# Editing an antibody against a YkuS family protein

The target was a YkuS family protein from Natranaerobiales.

Target sequence: MKKVALEEELNFLRETLRENGYTPVSIDTDDMVSAAIITGRDENMMNIQDVEQAVPVIDARGMDERQIIQELDNRIS

Starting antibody Fv, with the heavy and light chains each numbered sequentially: VH: EVQLVESGGGLIQPGGSLRLSCAASGFRVILFPMSWVRQAPGKGLEWVSVISSSGATAYADSVKGRFTISRDNSKNTLYLQMSSLRAEDTAVYYCARLRTSPKHYWGQGTMVTVSS VL: DIQMTQSPFTLSASVGDRVTITCRASQSIGSYLNWYQQKPGKAPKLLIYAATNLRSGVPSRFSGSESGTDFTLTISSLQPEDFATYYCQQLYNAPLTFGQGTKVEIK

Predicted structure:
Amino acid sequence: MKKVALEEELNFLRETLRENGYTPVSIDTDDMVSAAIITGRDENMMNIQDVEQAVPVIDARGMDERQIIQELDNRIS
Amino acid sequence: EVQLVESGGGLIQPGGSLRLSCAASGFRVILFPMSWVRQAPGKGLEWVSVISSSGATAYADSVKGRFTISRDNSKNTLYLQMSSLRAEDTAVYYCARLRTSPKHYWGQGTMVTVSS
Amino acid sequence: DIQMTQSPFTLSASVGDRVTITCRASQSIGSYLNWYQQKPGKAPKLLIYAATNLRSGVPSRFSGSESGTDFTLTISSLQPEDFATYYCQQLYNAPLTFGQGTKVEIK
């Protein structure tokens, strides 16, 4: 089961993540995770999009749940 | 509990190199933008560098080309590789998770002195 | 690059005074602004995040406000422990620039 870190504001996604075979965990975790989903509030400071990463960080802004799961599946499934 | 602990500071001659480390606990450094901030003795705060969650980097003009920010997920550690050091690089260097939220953290700093 | 113009650089005040420190951003930064307090030999301490939000454990005499690109830190009644240097910082875009600092001194 792949662990996915989640910001607290996105806790509404937890059930959807479990339904799609992921284990949601807190963004503030010591655990190694396979990906993170964030609101992107502080990511503007770099003005950077779509960089290849060992641990993908998905910005949920402007995405619905289906798009988020599809992105997750594409990156770590 | 979140902790950031800097190390690797010391006395170095101009033109020398030094690597600073920042060991993190309570979160994974690769999930957040992580910064270095410095303060010369008696002076204000100066942002030095950031590495984004995606691994993209940015630098202050004063250090661009001489300093490299990096991280190691297996060690949960942020680094600042400094080279071609100058007297004006003398400062306390802070590691920080800078956010516009209460989950915002600073280390206690490590002193770098560049002097003949 | 976004410039943060902080004023005044030095402020002399008495215990009980109302103190106002301002920062002006050279462009719109939304609410991506923090205020810090720093005492000699210590790391900066976050007081206000996202322009107006008081961090837990910070006394209620501290407040932040914003209007366009103007940001204000107010101490409603200065206490002896508030003599320190204060900084603003924008976190909108790198370089993540600080204001020059305001040293609040006892009169």
């Amino acid at each position: 089961m792949k662990k996915v870190a989640l910001e607290e504001e996105l806790n509404f996604l937890r059930e959807t993540l479990r339904e799609n075979g992921y284990t949601p965990v807190s963004i503030d975790t010591d655990d190694m995770v396979s990906a993170a989903i964030i609101t992107g509030r502080d990511e503007n400071m770099m003005n950077i999009q779509d960089v290849e990463q060992a641990v993908p960080v998905i910005d949920a802004r402007g995405m619905d749940e289906r798009q988020i799961i599809q992105e997750l599946d594409n990156r770590i499934s | 509990e979140v902790q950031l602990v800097e190390s690797g500071g010391g006395l170095i001659q101009p033109g020398g190199s030094l690597r600073l480390s920042c060991a993190a606990s309570g979160f994974r450094v690769i999930l957040f933008p992580m910064s270095w901030v410095r303060q010369a003795p008696g002076k204000g705060l100066e942002w030095v560098s950031v590495i984004s969650s995606s691994g993209a980097t940015a630098y202050a003009d004063s250090v661009k080309g001489r300093f490299t920010i990096s991280r190691d997920n297996s060690k949960n550690t942020l680094y600042l590789q400094m080279s071609s050091l100058r007297a004006e690089d003398t400062a306390v260097y802070y590691c920080a998770r800078l956010r516009t939220s209460p989950k915002h953290y600073w280390g206690q700093g490590t002193m770098v002195t560049v002097s003949s | 690059d976004i410039q943060m113009t902080q004023s005044p650089f030095t402020l002399s005040a008495s215990v009980g005074d109302r103190v106002t420190i301002t920062c002006r951003a050279s462009q719109s930064i939304g609410s991506y602004l923090n205020w810090y307090q720093q005492k000699p030999g210590k790391a900066p301490k976050l007081l206000i995040y996202a322009a107006t939000n008081l961090r837990s454990g910070v006394p209620s005499r501290f407040s932040g406000s914003e209007s366009g690109t103007d940001f204000t830190l107010t101490i409603s009644s200065l206490q002896p422990e508030d003599f320190a240097t204060y900084y603003c910082q924008q976190l909108y875009n790198a370089p993540l620039t600080f204001g020059q600092g305001t040293k609040v001194e006892i009169k």

All structures and binding outcomes here were computed predictions, and none was measured.

## 1. Heavy Leu31 and Thr100

The first variant put phenylalanine in place of heavy Leu31 and leucine in place of heavy Thr100. Leu31 had rested against target Val33 and Ala36, while Thr100 had hydrogen-bonded to target Arg41 and Asp42.

Predicted affinity fell, and the starting design was kept. The model could not place the variant reliably on the target. The ring may have fitted poorly, and leucine lacks threonine's hydrogen-bonding hydroxyl, but the two effects could not be separated.

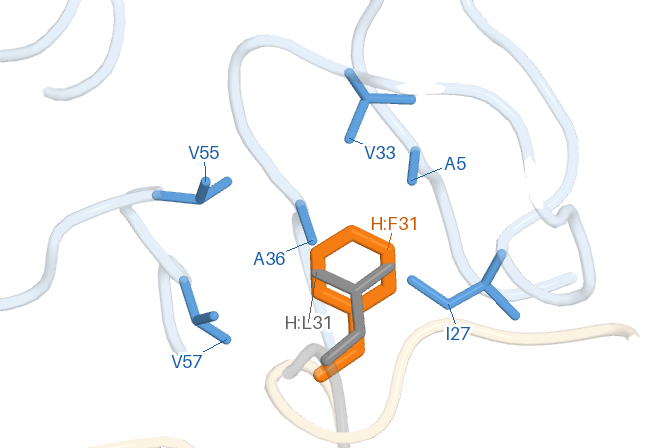
Phenylalanine (orange) in place of heavy Leu31 (gray), with target residues including Ile27, Val33 and Ala36 in blue. The close-ups each come from a single predicted structure, whose polar contacts are dashed; a bond that most other predictions lack is treated as absent in the text.

## 2. Light Leu96

Tryptophan went in place of light Leu96, which had lain against target Met45.

The edit was predicted to be harmless but no improvement, and it was not kept. Tryptophan hydrogen-bonded to the backbone of target Asn44, and heavy Val50 and Ser52 picked up contact with Met45. Heavy Thr100, however, lost its backbone hydrogen bond to target Asp42, so gains and losses may have cancelled.

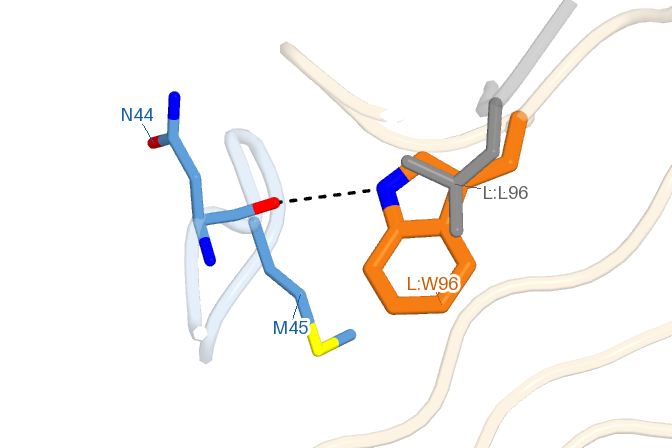
Tryptophan in place of light Leu96, with target Asn44 and Met45.

## 3. Heavy Leu31

This variant had only methionine in place of heavy Leu31, the neighbor of target Val33 and Ala36.

By the model, it was less likely to bind than the starting design, and it was dropped. No dependable structure of the complex emerged. Since methionine is also nonpolar, the site probably favored leucine's compact, branched shape over a longer, more flexible chain.

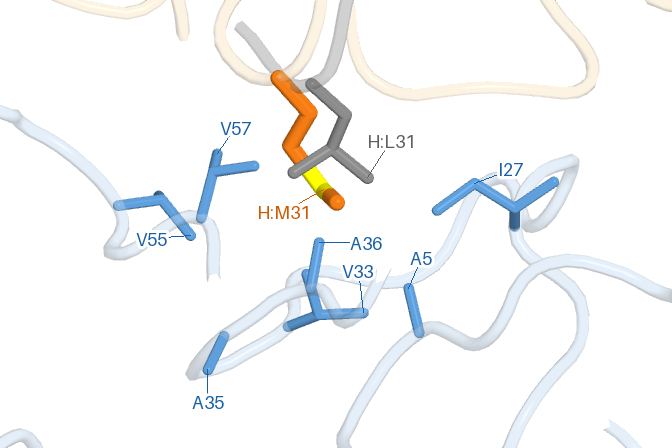
Methionine in place of heavy Leu31, with target residues including Ile27, Val33 and Ala36.

## 4. Light Asn93

Glutamine was tried in place of light Asn93, which had only grazed target Asn44 and Met45.

Predicted affinity stayed about level, leaving the starting design as the best so far. Glutamine brushed target Met45 and Asn47, and heavy Phe27 lost a backbone hydrogen bond to target Asp30. The longer amide apparently found no firm partner.

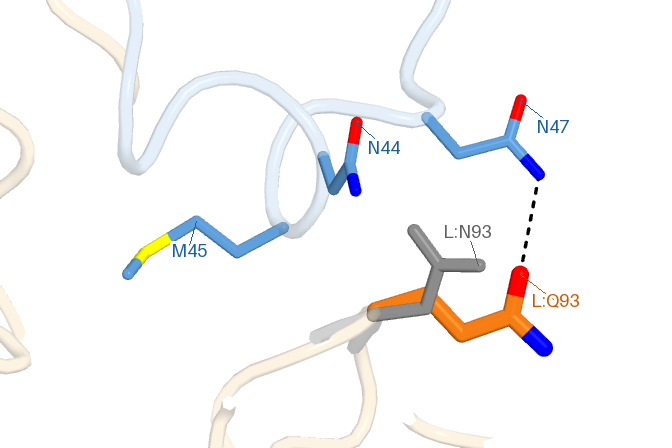
Glutamine in place of light Asn93, with target Asn44, Met45 and Asn47.

## 5. Heavy Ser54 and Arg99

Glycine in place of heavy Ser54 came with serine in place of heavy Arg99. Ser54 had made faint contact with target Ile48, Val51 and Gln53, while Arg99 had formed salt bridges with target Glu7 and Asp42.

The pair was predicted to be helpful, and the variant became the best design so far. Gly54 made a backbone-to-backbone hydrogen bond with target Val51. Ser99 hydrogen-bonded to Asp42, but the salt bridges were gone, and heavy Thr100 and light Tyr32 also lost hydrogen bonds. Glycine's flexibility may have let its loop approach the target and offset these losses, though neither edit was tested alone.

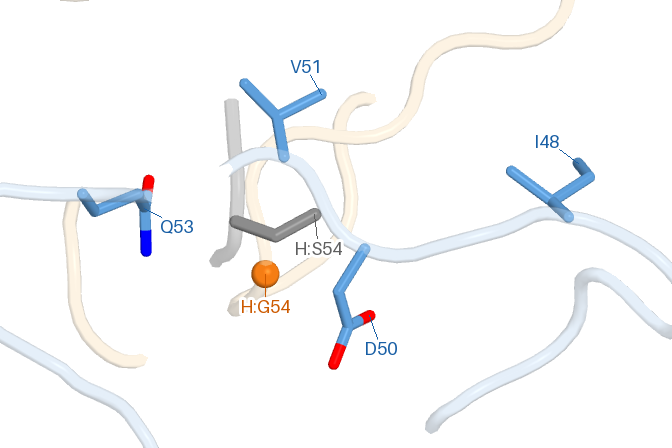
Glycine in place of heavy Ser54, with target Ile48, Asp50, Val51 and Gln53.

## 6. Heavy Ser99 and light Ser31

Arginine returned in place of heavy Ser99, and asparagine went in place of light Ser31. Ser99 had hydrogen-bonded to target Asp42, whereas Ser31 had no consistent partner.

Predicted affinity rose sharply, and both edits were carried forward alongside heavy Gly54. Arg99 again formed salt bridges with target Glu7 and Asp42, and Asn31 hydrogen-bonded to target Arg41. Heavy Thr100 gained hydrogen bonds to Arg41 and Asp42, as did light Tyr32 to the Arg41 backbone. A positive charge between the acidic residues and a longer reach toward Arg41 plausibly reinforced this polar network, although each edit's share was unknown.

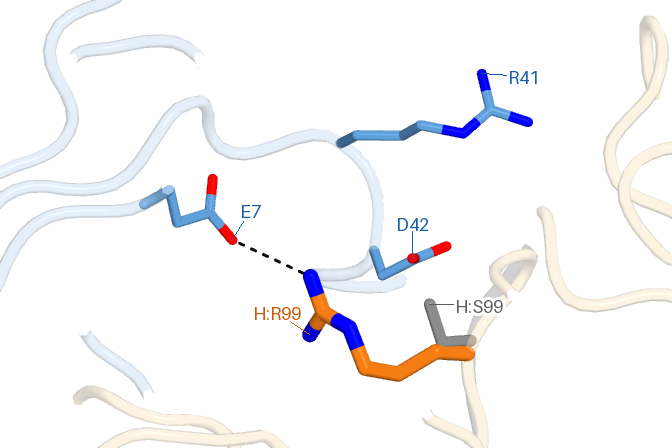
Arginine in place of heavy Ser99, with target Glu7, Arg41 and Asp42.

## 7. Heavy Pro33

Alanine went in place of heavy Pro33, which had sat against target Glu43.

The edit was predicted to be harmful and was discarded. Alanine only skimmed target Asp42, Glu43 and Asn44, and heavy Vals and serines nearby were affected too: Val50 and Ser52 lost contact with target Met46. Proline's ring probably supplied both a packing surface and a rigidity that positioned its neighbors.

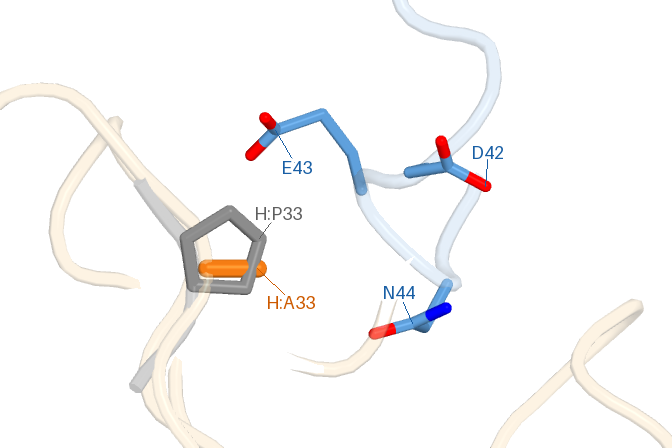
Alanine in place of heavy Pro33, with target Asp42, Glu43 and Asn44.

## 8. Heavy Arg97 and Arg99

This variant combined leucine in place of heavy Arg97 with glycine in place of heavy Arg99. Arg97 had formed a salt bridge with target Asp28, and Arg99 had paired with target Glu7 and Asp42.

By the model, it was far less likely to bind, and both arginines stayed. Leu97 made no lasting contact, and Gly99 scarcely reached Asp42. Removing positive charges opposite an acidic surface was the likely cause. Arg99 had also been absent from the improved variant 5, however, so its loss alone might not explain the drop.

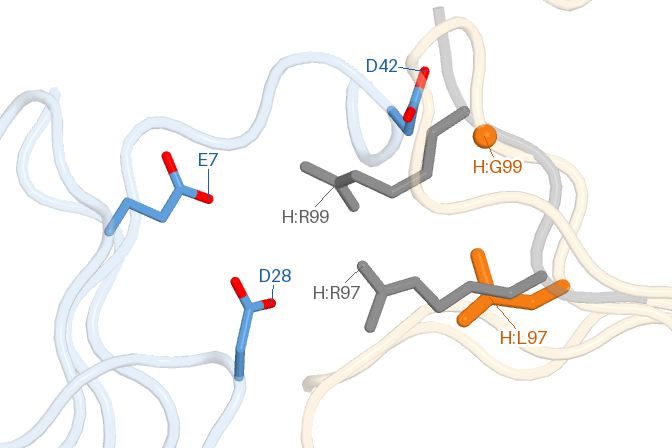
Leucine in place of heavy Arg97 and glycine in place of heavy Arg99, with target Glu7, Asp28 and Asp42.

## 9. Heavy Leu31 and light Ala94

Aspartate went in place of heavy Leu31, and glutamate in place of light Ala94. In the best design so far, Leu31 lay against target Ile27 and Val33, and Ala94 lightly touched target Asn44.

Predicted affinity fell steeply, and neither edit was kept. The model found no trustworthy arrangement of the complex. Burying a charge against nonpolar residues is costly, and the acidic target may have repelled both new carboxylates, so either edit could have contributed.

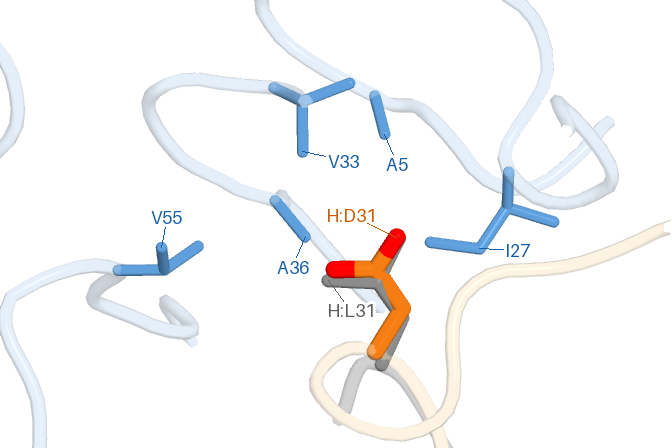
Aspartate in place of heavy Leu31, overlaid on the earlier design's pose, with target residues including Ile27 and Val33.

## 10. Light Tyr32

Tryptophan was put in place of light Tyr32, which had leaned on target Arg41 and hydrogen-bonded to its backbone.

The model judged binding less likely, so tyrosine stayed. Tryptophan contacted target Arg41 and Asn44 but lacked the hydrogen bond. A larger ring apparently could not make up for a well-placed hydroxyl.

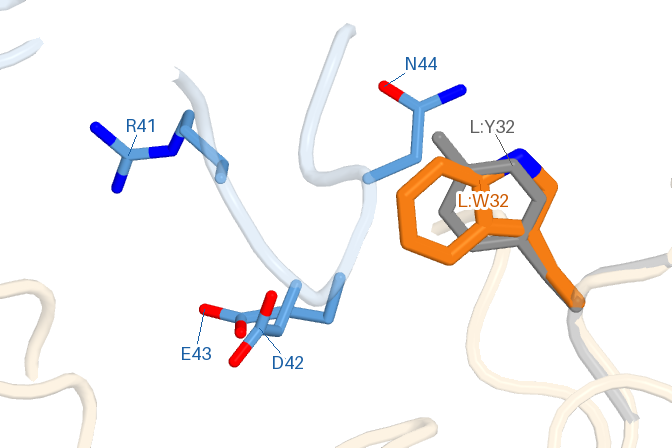
Tryptophan in place of light Tyr32, with the old binder overlaid on the new pose beside target Arg41, Asp42, Glu43 and Asn44.

## 11. Heavy Ser53 and Gly54

Lysines went in place of heavy Ser53 and Gly54. Ser53 had hydrogen-bonded to target Glu43 and touched target Val57, while Gly54 by now only grazed target Ile48, Gln49 and Val51.

The pair was predicted to be very harmful and was rejected. The modelled complex was too uncertain to give contacts. Although lysine might seem suited to an acidic target, this closely approaching loop may have lacked room for one or both long side chains.

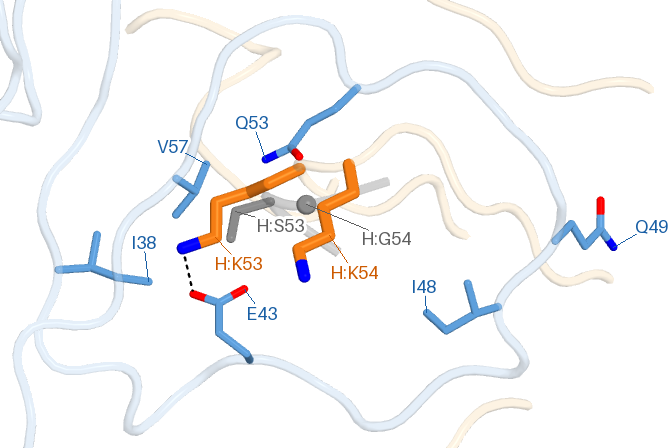
Lysines in place of heavy Ser53 and Gly54, with target residues including Glu43, Ile48 and Val57.

## 12. Heavy Ser101 and His104

This variant had asparagine in place of heavy Ser101 and methionine in place of heavy His104. Neither old residue had consistently touched the target.

Predicted affinity fell, and the edits were set aside. Asn101 just reached target Asp42, and Met104 found no stable partner. Light-chain contacts around target Asn44 and Met45 were reshuffled, which suggested an indirect effect on loop shape, but the contacts gave no clear explanation.

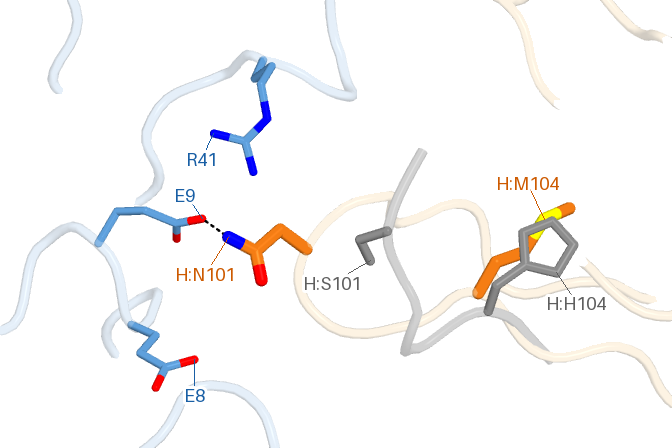
Asparagine in place of heavy Ser101 and methionine in place of heavy His104, with target Glu8, Glu9 and Arg41.

## 13. Light Asn31

Aspartate was tried in place of light Asn31, which had hydrogen-bonded to target Arg41.

The variant was about as likely to bind, by the model, and asparagine was retained. Aspartate formed a salt bridge with Arg41, while light Tyr92 lost contact with target Met45. The charge pair may have gained little over the hydrogen bond because charged groups are costlier to strip of water.

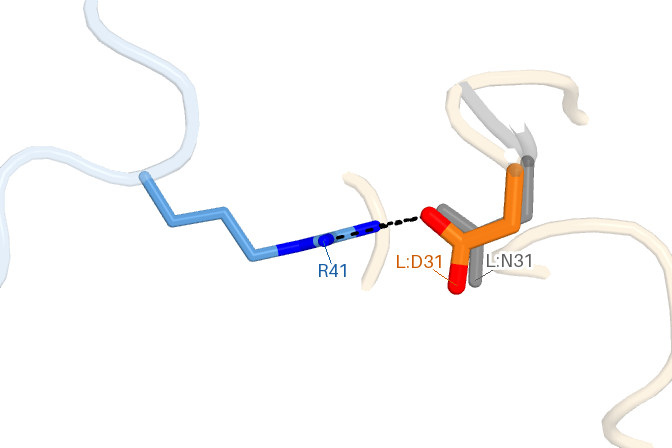
Aspartate in place of light Asn31, with target Arg41.

## 14. Heavy Ser52

Valine went in place of heavy Ser52, which had nestled against target Met46.

A large fall in predicted affinity followed, and serine stayed. Valine lost the Met46 contact and only brushed target Glu43 and Met45. Heavy Asn73 also lost contact with target Met32, light Tyr92 with Met45, and light Leu96 with target Asn44. The branched side chain may have crowded a tight spot and shifted the wider interface.

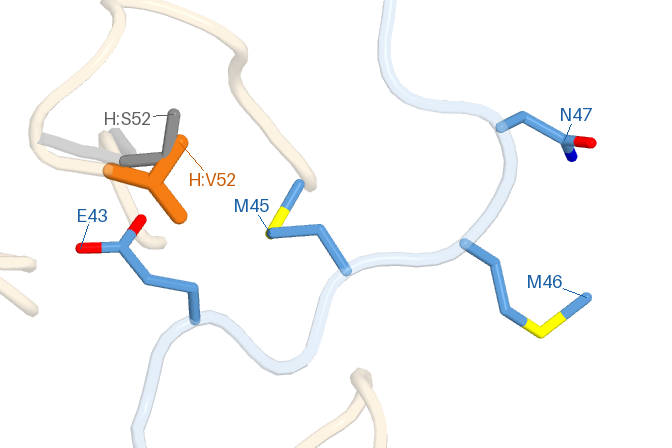
Valine in place of heavy Ser52, with target Glu43, Met45, Met46 and Asn47.

## 15. Heavy Ser52 and Gly55

Phenylalanine in place of heavy Ser52 was paired with leucine in place of heavy Gly55. Ser52 had contacted target Met46, and Gly55 had lightly touched target Gln49 and Glu52.

Together they were predicted to be strongly harmful, and neither was adopted. Phe52 lay against target Met45 and Met46, and Leu55 against target Val51 and Gln53. Yet heavy Val50 and light Leu91 and Tyr92 lost contacts along target Asn44 to Met46. The added bulk probably made its contacts at the expense of the existing fit.

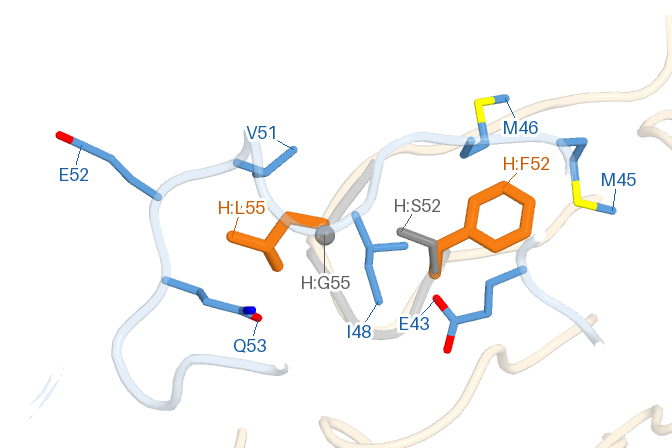
Phenylalanine in place of heavy Ser52 and leucine in place of heavy Gly55, with target residues including Met45, Met46, Val51 and Gln53.

## 16. Heavy Leu31

Histidine went in place of heavy Leu31, which had rested on target Ile27 and Val33.

Binding became much less likely, by the model, and leucine was kept. Histidine contacted target Ile27 and Ala36, while heavy Arg28 and Asn73 lost their packing against target Asp31 and Met32, respectively. A flat, polar ring seemed poorly matched to this nonpolar patch, consistent with a preference for both leucine's shape and its hydrophobicity.

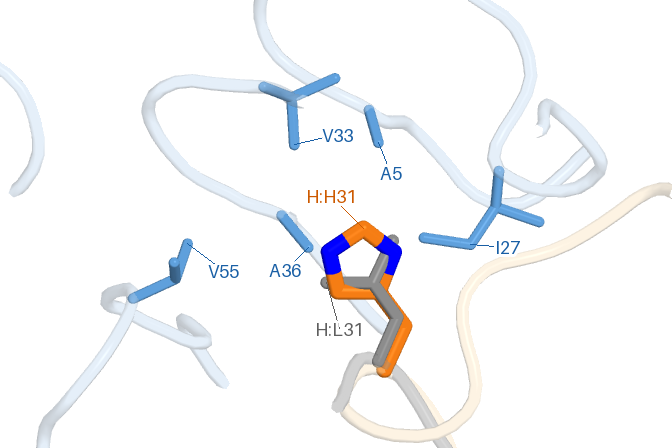
Histidine in place of heavy Leu31, with target residues including Ile27, Val33 and Ala36.

## 17. Light Asn93

Serine was tried in place of light Asn93, which lay against target Met45 in the best design so far.

Predicted affinity rose, and the edit was kept. Serine also lay against Met45, so the contacts did not explain the gain. A smaller side chain may simply have fitted more easily, though the larger glutamine had been harmless in the starting design.

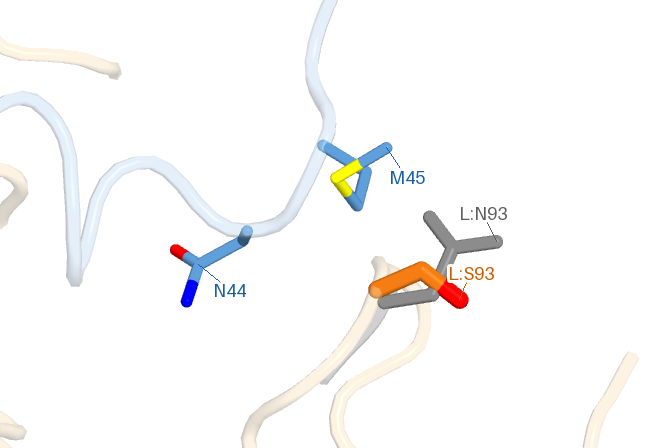
Serine in place of light Asn93, with target Asn44 and Met45.

## What the predictions favored

The best design overall was variant 17: VH: EVQLVESGGGLIQPGGSLRLSCAASGFRVILFPMSWVRQAPGKGLEWVSVISSGGATAYADSVKGRFTISRDNSKNTLYLQMSSLRAEDTAVYYCARLRTSPKHYWGQGTMVTVSS VL: DIQMTQSPFTLSASVGDRVTITCRASQSIGNYLNWYQQKPGKAPKLLIYAATNLRSGVPSRFSGSESGTDFTLTISSLQPEDFATYYCQQLYSAPLTFGQGTKVEIK

It carried glycine in place of heavy Ser54, asparagine in place of light Ser31 and serine in place of light Asn93. Its predicted affinity was far above that of the starting design, and its interface was modelled with confidence.

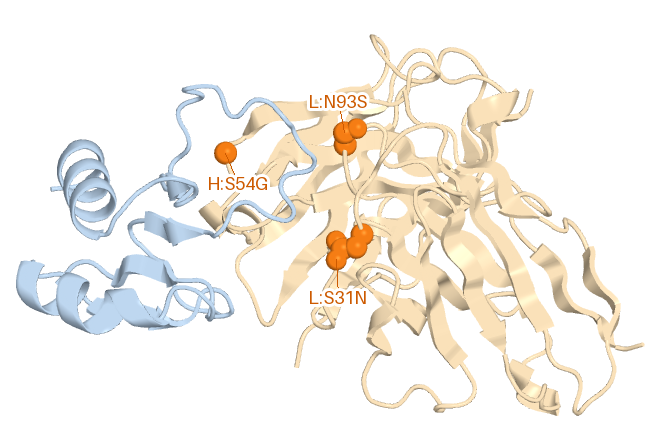
The whole final complex, with the target pale blue, the binder pale orange and the side chains that differ from the start as orange spheres.

The predictions favored positive side chains facing the target's acidic residues: heavy Arg97 and Lys103 at Asp28, and heavy Arg99 at Glu7 and Asp42. Around target Arg41 they favored hydrogen-bonding groups, supplied by heavy Thr100, light Tyr32 and either asparagine or aspartate at light position 31.

Elsewhere, shape appeared to matter most. The model preferred heavy Leu31 on the nonpolar patch at target Ile27 and Val33, and heavy Pro33 against target Glu43. It favored small serines and glycines at heavy positions 52 to 55, and serine at light position 93 beside target Met45.

Single edits argued against replacing heavy Leu31 even with methionine, trimming heavy Pro33, or enlarging heavy Ser52 or light Tyr32. Paired edits argued, less specifically, against removing heavy Arg97 and Arg99 together or crowding heavy positions 52 to 55, even when the bulkier residues made new contacts.